# Nanobody swaps against a RelE/ParE family toxin

The target is a type II toxin-antitoxin system RelE/ParE family toxin from Betaproteobacteria.

Target sequence: MNNLWRVQLTDRAEVDLISIKIWTTEKFGASQAAKYLEVITSALEDLMTGPEPIGSKSREEIGPNIRSLHVQRRGNKGRHLLVFKEARNQTIEVLRLLHDSMDLTRHSLESKIDQK

Starting nanobody, numbered sequentially along the chain: QVQLVESGGGLVQAGGSLRLSCAASGSTFNIISMGWYRQAPGKQRDFLAVIILRSLTIYADSVKGRFTISRDNAKNTAYLQMNSLKVEDTAVYYCAAKVRGRDLEIYWGQGTQVTVSS

Folding the sequences together gives this model.
């Protein structure tokens, strides 16, 4: 409680979260979507303990200082990874919420400069 | 430890409105979500609505558009505004809070009766 980190979602991570809500509601119904979003939120709040929470992994293949945390741990079910980094001012920046079957390098956080 | 107290239930005519309240006390800083369920006699407890953290809401299809969940974080209180009530909304309504811990823990209120007369 004394030295908690701020946890901040990027705009893209917010979109990921909303997409998960929509998809799980369509596939499994509102009650199951609520349960799953609560599991994801509990994992997001675990990041308040610092940039290397128990169960997190370094993800150098995506970029320096990038880590992931699987939302399924301590008996909670889930198939998503939180992809995050340490930012300034004691802040954890959550970059993406990706399904654990995805190729992290292809679906990573980086906005590529493209036709837009 | 979290304690939940529901209020605002009662008798209402079909087409009417009620607002339920659920006040949380105790170790409330770990509350991830507050939600509403209902149980009619002889039926299972049904999910109605949840508000996760400050503003992420999910509604059961049966109440979407008629019910609105909200939360006053300063008071640690969740509300369920119920409009266009139907006889089939008659049930005991329960507040639930899910609390972050080793596993998600669920705390329940005692329930409040809502009766919709035609």
């Amino acid at each position: 409680m004394n030295n908690l980190w701020r946890v901040q979602l990027t705009d893209r991570a917010e979109v990921d979260l909303i997409s998960i809500k929509i998809w799980t509601t369509e596939k499994f119904g509102a009650s199951q979507a609520a349960k799953y979003l609560e599991v994801i939120t509990s994992a997001l709040e675990d990041l308040m303990t610092g940039p290397e929470p128990i169960g997190s992994k370094s993800r150098e293949e995506i970029g320096p200082n990038i880590r992931s945390l699987h939302v399924q741990r301590r008996g909670n079910k889930g198939r998503h990874l939180l992809v995050f980094k340490e930012a300034r001012n004691q802040t954890i920046e959550v970059l993406r919420l990706l399904h654990d079957s995805m190729d992290l390098t292809r679906h990573s956080l980086e906005s590529k400069i493209d036709q837009k | 430890q979290v304690q939940l107290v529901e209020s605002g239930g009662g008798l209402v005519q079909a087409g009417g409105s009620l607002r339920l309240s659920c006040a949380a006390s105790g170790s409330t800083f770990n509350i991830i979500s507050m939600g509403w369920y209902r149980q009619a006699p002889g039926k299972q407890r049904d999910f109605l609505a949840v508000i996760i953290l400050r503003s992420l809401t999910i509604y059961a299809d049966s109440v979407k558009g008629r019910f609105t969940i909200s939360r006053d974080n300063a008071k640690n209180t969740a509300y369920l505004q119920m409009n266009s009530l139907k006889v089939e909304d008659t049930a005991v309504y329960y507040c639930a809070a899910k609390v972050r811990g080793r596993d998600l823990e669920i705390y329940w209120g005692q329930g409040t009766q809502v009766t919709v007369s035609s």

All structures and effects described here are computational predictions, and none has been checked by experiment.

## 1. Ile52Tyr/Leu53Thr/Gly101Gln/Leu104Ser

Predicted affinity falls sharply from that of the starting nanobody, which remains the reference (the best design so far). In CDR2, Ile52 rests on target Leu37, Glu38 and Thr41, and Leu53 on Thr41. In CDR3, Leu104 covers target Glu38 and Val39, while Gly101 only grazes Arg74. The mutant has no reliable pose, possibly because tyrosine crowds the helix while threonine and serine remove hydrophobic surface.

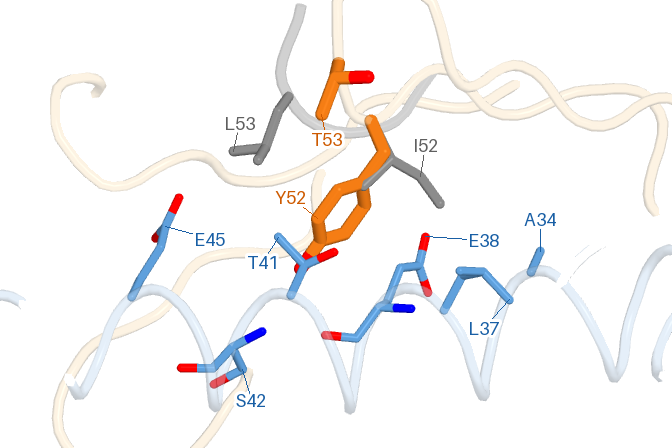
Ile52Tyr/Leu53Thr overlaid on the reference pose near target Leu37, Glu38 and Thr41, with old side chains gray, new ones orange and target residues blue. Here and below, any dashes link polar atoms that lie close in one sampled model; the discussion ignores those that don't recur across predictions.

## 2. Lys98Ser/Arg100His/Gly101Asp/Leu104Met

These CDR3 swaps are predicted to impair binding severely. In the reference, Lys98 forms a salt bridge with target Glu38, and Arg100 with target Asp46. Serine and the mostly neutral histidine are poor substitutes, and Asp101 adds negative charge near an acidic surface. Lost charge pairing may explain why no dependable pose emerges.

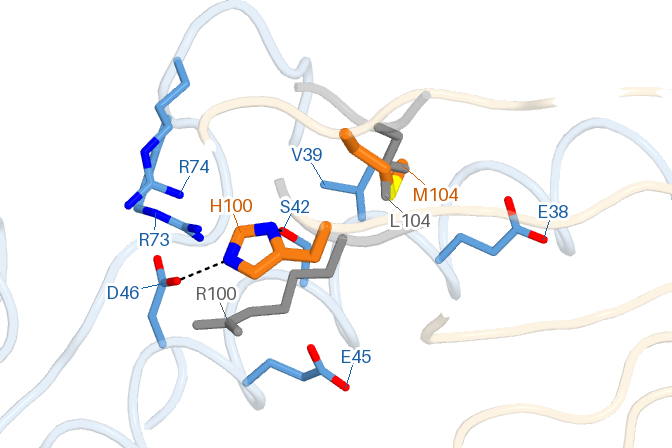
Arg100His/Leu104Met with target Glu38, Val39, Glu45 and Asp46.

## 3. Leu104Arg/Glu105Ser

The predicted effect is strongly negative. Binder Glu105 has no persistent target contact, so suspicion falls on Leu104, whose nonpolar fit against target Val39 arginine would struggle to copy. The mutant cannot be placed with confidence, even though it is more positively charged.

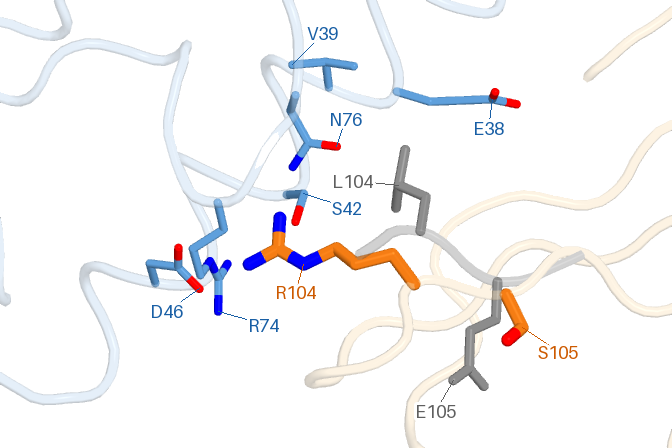
Leu104Arg/Glu105Ser overlaid on the reference pose near target Glu38, Val39 and Arg74.

## 4. Ile58Leu/Lys98Asn

Predicted binding is greatly reduced, and no clear pose is found. Ile58 in CDR2 sits against target Lys21, Ala30, Ala33 and Ala34, and leucine changes its shape but not its hydrophobicity. Asparagine at binder position 98 gives up the salt bridge to target Glu38, probably the larger disturbance.

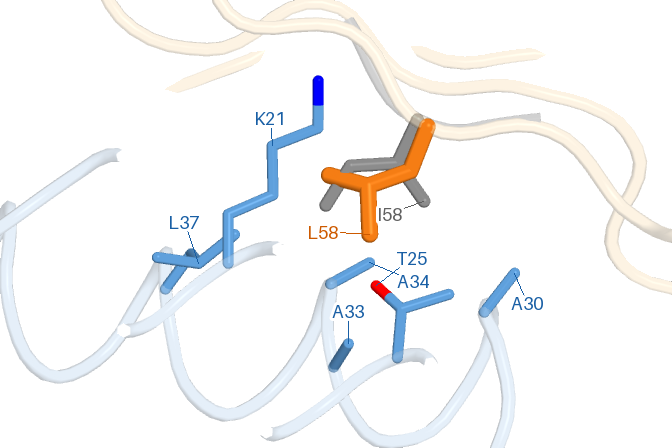
Ile58Leu with target Lys21, Ala30, Ala33 and Ala34.

## 5. Ile52Leu/Ile58Val

Predicted affinity rises, and this mutant becomes the reference. Leu52 keeps target Leu37 and Glu38 but leaves Thr41. The smaller Val58 keeps target Ala30 and Ala34 but leaves Lys21 and Ala33. Both swaps preserve aliphatic character and may let CDR2 settle more comfortably, although the lost contacts do not themselves explain a gain.

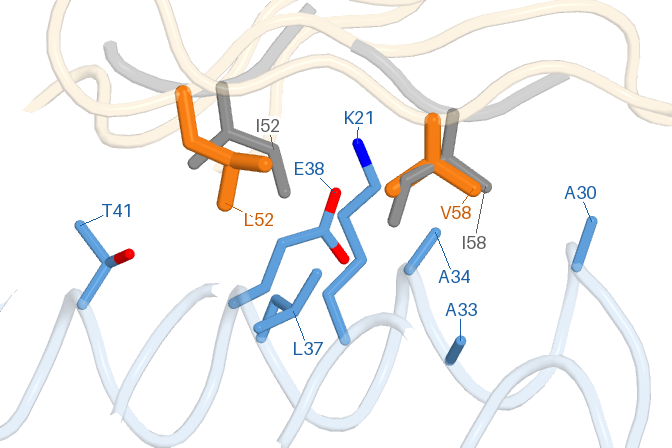
Ile52Leu/Ile58Val with target Ala30, Ala34, Leu37 and Glu38.

## 6. Ile31Asn/Leu52Ile/Lys98Tyr/Leu104Gln

This combination has a large negative predicted effect and an uncertain pose. Binder Ile31 makes no lasting contact, and isoleucine at 52 was compatible with the starting complex. The likelier causes are Tyr98, which cannot form a salt bridge with target Glu38, and Gln104, which puts a polar group where leucine met target Val39.

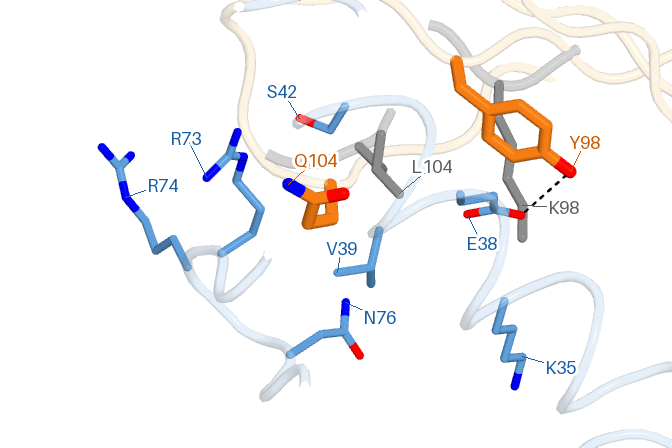
Lys98Tyr/Leu104Gln with target Glu38 and Val39.

## 7. Ile32Tyr/Asp103Asn

Predicted affinity drops steeply. In the reference, Ile32 of CDR1 lies against target Glu38, Ser42 and Glu45, while Asp103 of CDR3 brushes target Arg74. The swaps add an aromatic ring and remove a negative charge. With no trustworthy pose for the mutant, their effects cannot be separated.

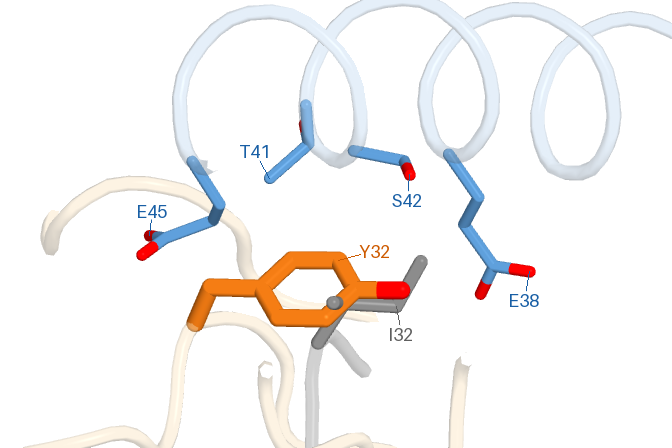
Ile32Tyr with target Glu38, Thr41, Ser42 and Glu45.

## 8. Arg54Ser/Asp103Asn

Predicted binding is much reduced, and the nanobody adopts a different pose. Arg54 in CDR2 had no stable contact, whereas Ser54 touches target Arg6 and Val7 and hydrogen-bonds to the Val7 backbone. Asn103 loses the faint contact with target Arg74. Asp103Asn is shared with mutant 7, suggesting that the aspartate matters, perhaps for loop shape.

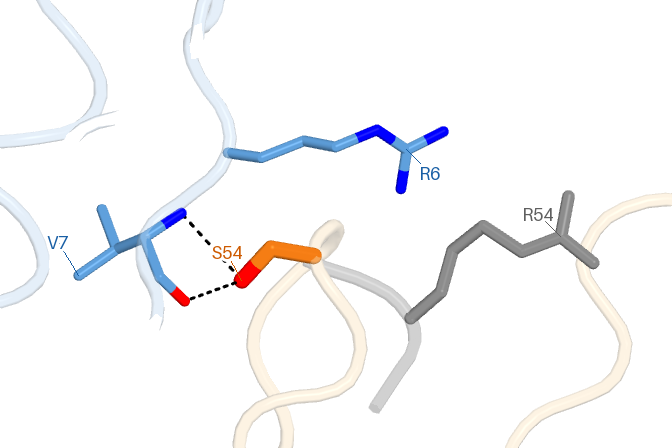
Arg54Ser with target Arg6 and Val7, the reference binder overlaid on the new pose.

## 9. Tyr59Phe/Lys98Gln

The pair is predicted to impair binding greatly, leaving no credible pose. Tyr59 in CDR2 only skims target Ala30, and phenylalanine retains its ring. Glutamine at 98 can hydrogen-bond but is uncharged, so the result suggests that polarity alone does not satisfy target Glu38.

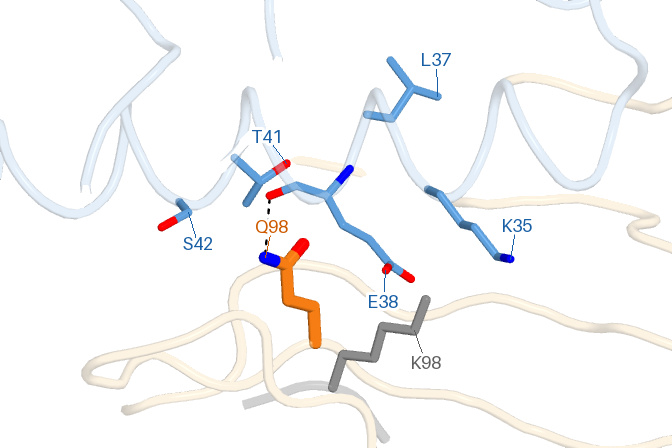
Lys98Gln with target Glu38 and its neighbours.

## 10. Ser33Arg/Leu53Ile/Leu56Tyr/Lys98Asn

The predicted effect is heavily negative, with no settled pose. Target Glu38 accepts a hydrogen bond from Ser33 of CDR1 and pairs with binder Lys98, and both partners are replaced. Arg33 offers a charge but may be too long for the space. The CDR2 swaps also reshape the packing of Leu53 on target Thr41 and of Leu56 on target Leu17 and Leu37.

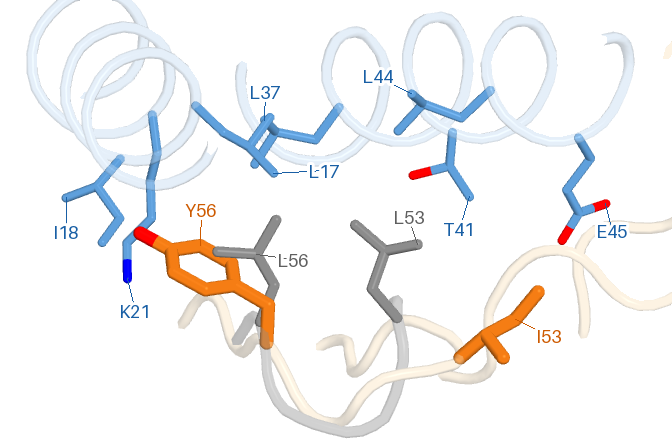
Leu53Ile/Leu56Tyr overlaid on the reference pose near target Leu17, Leu37 and Thr41.

## 11. Leu52Tyr/Arg100Gln

Predicted affinity falls a long way, and the model cannot place the nanobody reliably. As in mutant 1, tyrosine at 52 may be too bulky against target Leu37 and Glu38. Glutamine also removes the charge of Arg100, which in the reference runs past target Ser42 and Glu45 and forms a salt bridge with Asp46.

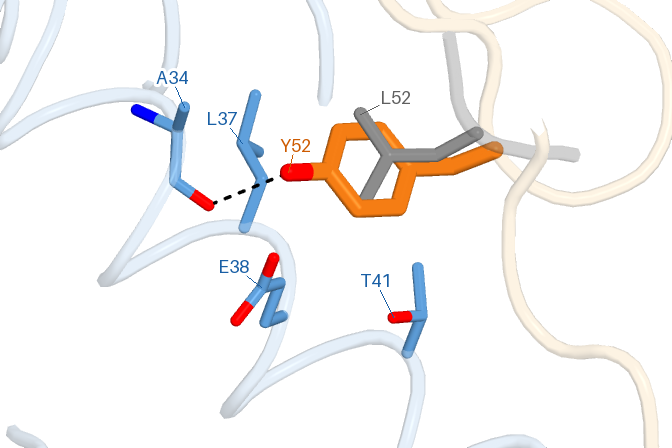
Leu52Tyr with target Ala34, Leu37, Glu38 and Thr41.

## 12. Ile32Val/Leu53Ile/Val58Tyr/Leu104Gly

Predicted binding is sharply reduced, without a convincing pose. The swaps at binder positions 32 and 53 are conservative. Tyr58, however, brings a large ring to where valine fits against target Ala30 and Ala34, and Gly104 removes the side chain covering target Glu38 and Val39. Crowding and lost packing could both contribute.

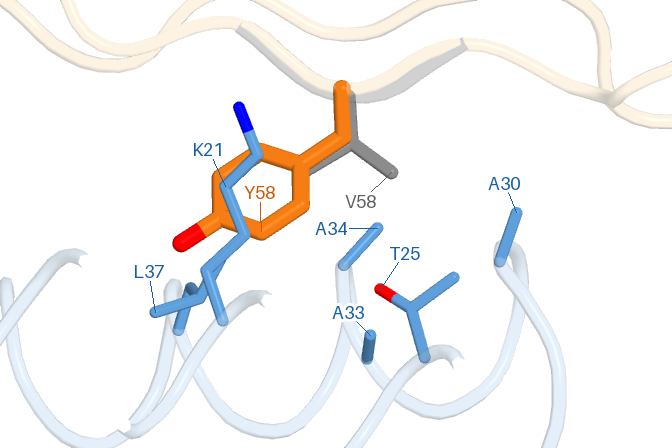
Val58Tyr overlaid on the reference pose near target Ala30, Ala33 and Ala34.

## 13. Thr28Val/Phe29Ser/Ile32Tyr/Ser55Thr

This mutant is predicted to improve binding and becomes the reference. Binder positions 28, 29 and 55 make no regular target contact before or after. Tyr32 lies along target Thr41, Ser42 and Glu45, a polar stretch that could suit a ring with a hydroxyl group. Elsewhere, the salt bridge from binder Arg100 to target Asp46 and the packing of binder Leu104 on target Glu38 disappear. So does a potentially repulsive approach of binder Arg102 to target Arg74.

No single swap can be credited. The tolerance of Tyr32 here casts further suspicion on Asp103Asn in mutant 7, although the surrounding CDR1 sequence differs.

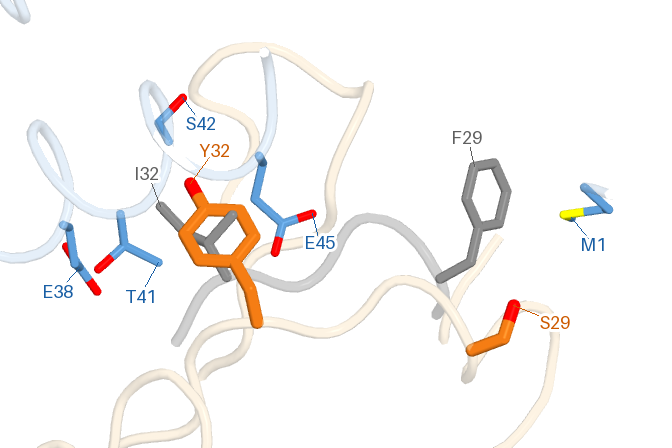
Phe29Ser/Ile32Tyr with target Met1, Thr41, Ser42 and Glu45.

## 14. Asn30Gly/Glu105Ala

The predicted effect is positive, and both swaps pass into the reference. Neither binder position holds a target contact before or after, so contacts offer no direct explanation. Glycine may relax the CDR1 backbone, and losing Glu105 may ease repulsion from the acidic target helix. Mutant 3 also lost this charge, but together with Leu104.

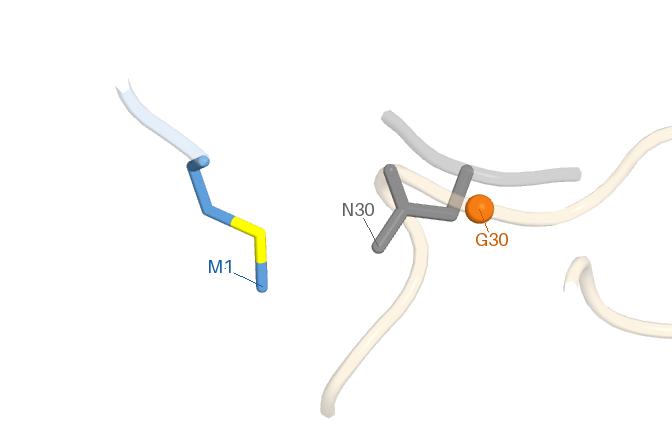
Asn30Gly with target Met1.

## 15. Tyr32Asn/Leu52Asn/Lys98Tyr/Arg100Leu

Predicted affinity falls drastically, and no well-defined pose remains. In the current reference, Arg100 touches target Met48 and forms a salt bridge with Glu45, while Lys98 still pairs with target Glu38. The mutant removes both positive charges. Its small, polar asparagines probably also fail to replace Tyr32 along the helix and Leu52 against target Leu37.

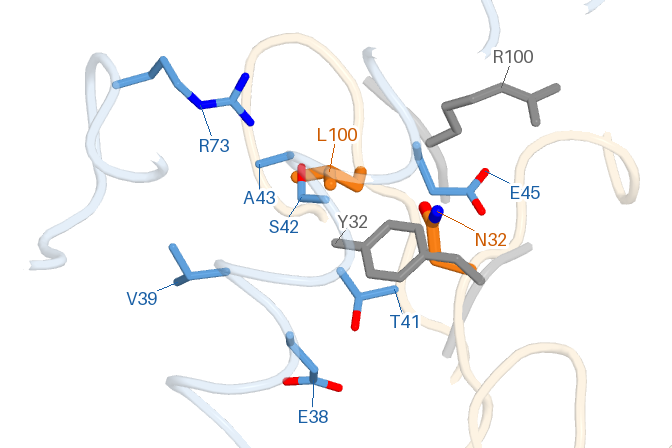
Tyr32Asn/Arg100Leu overlaid on the reference pose near target Glu38, Thr41, Ser42 and Glu45.

## 16. Lys98Glu/Arg100His

These swaps are predicted to impair binding badly, and the pose is unresolved. Glu98 would face target Glu38 with a like charge, while His100 is shorter than arginine and unlikely to keep the salt bridge to target Glu45. Because only these positions change, this is the clearest indication that the basic pair matters.

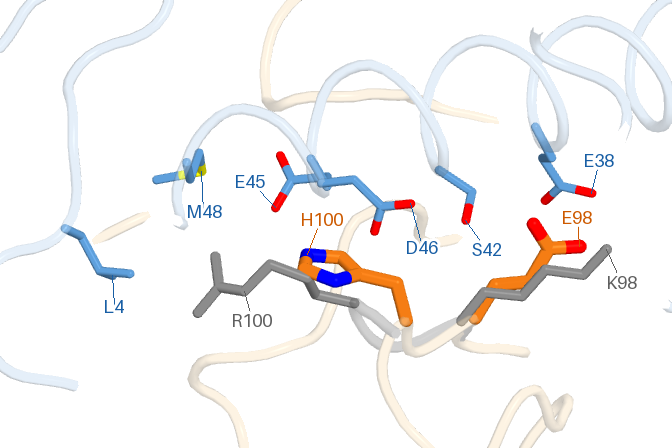
Lys98Glu/Arg100His overlaid on the reference pose near target Glu38, Glu45 and Asp46.

## 17. Leu53Ala/Leu56Trp

The predicted effect is large and negative. Alanine is probably too short to replace Leu53 on target Thr41, and tryptophan may not fit where Leu56 meets target Leu17 and Leu37. The mutant lacks a reliable pose although both residues remain hydrophobic, which suggests that size and shape count in CDR2.

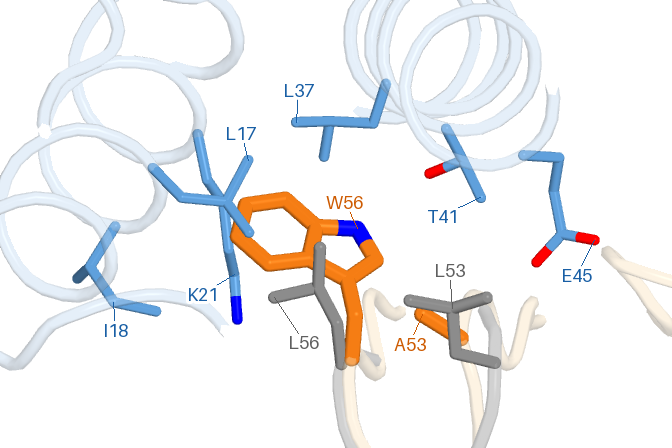
Leu53Ala/Leu56Trp overlaid on the reference pose near target Leu17, Leu37 and Thr41.

## 18. Val50Asn/Tyr59Ile/Arg100Thr/Arg102Trp

Predicted binding is greatly reduced, with no secure pose. Binder Val50 lightly touches target Ala34 and Glu38, Tyr59 grazes target Ala30, and binder Arg102 has no consistent contact. The most evident loss is the salt bridge from Arg100 to target Glu45, although the other swaps could disturb the nanobody's own structure.

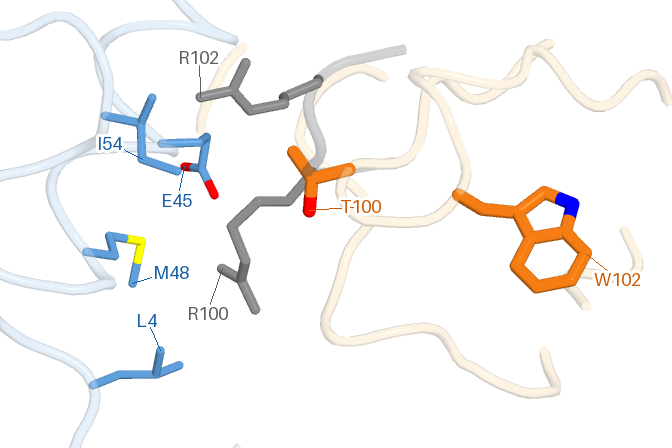
Arg100Thr/Arg102Trp overlaid on the reference pose near target Leu4, Glu45 and Met48.

## Final design and target preferences

Mutant 14 is the best overall, with a confidently modelled interface and predicted binding much improved over the start. It carries Thr28Val/Phe29Ser/Asn30Gly/Ile32Tyr/Ile52Leu/Ser55Thr/Ile58Val/Glu105Ala.

Final sequence: QVQLVESGGGLVQAGGSLRLSCAASGSVSGIYSMGWYRQAPGKQRDFLAVILLRTLTVYADSVKGRFTISRDNAKNTAYLQMNSLKVEDTAVYYCAAKVRGRDLAIYWGQGTQVTVSS

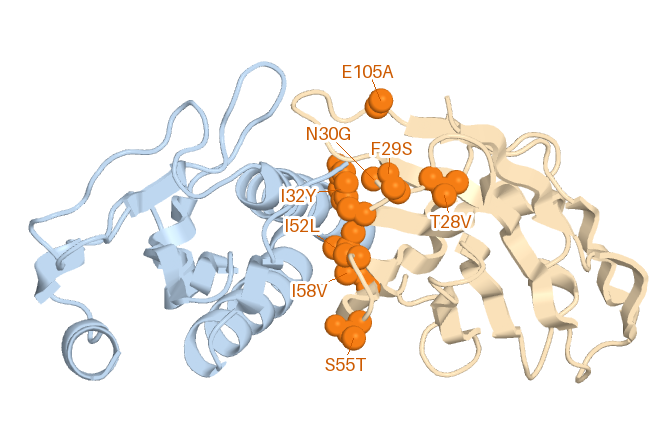
The final complex, with the target pale blue, the binder pale orange and side chains that differ from the start shown as orange spheres.

The predictions favor long, basic side chains facing the target's acidic helix: Lys98 for Glu38, and Arg100 for Glu45. Binder Ser33 adds a hydrogen bond to target Glu38, and Tyr32 lies along the same helix.

They also favor modest aliphatic side chains in CDR2: Leu52 and Leu56 around target Leu37, Leu53 on Thr41, and Val58 on Ala30 and Ala34. Framework Phe47 covers target Ala30, Ser31 and Ala34, and the backbone of binder Thr57 hydrogen-bonds to target Lys21. In CDR3, Leu104 rests on target Val39 and Asn76.

The predictions argue against removing the charge at binder position 98 or 100, placing aromatic rings at 52, 56 or 58, and replacing Leu53, Asp103 or Leu104. Each of these preferences is inferred from swaps made in combination.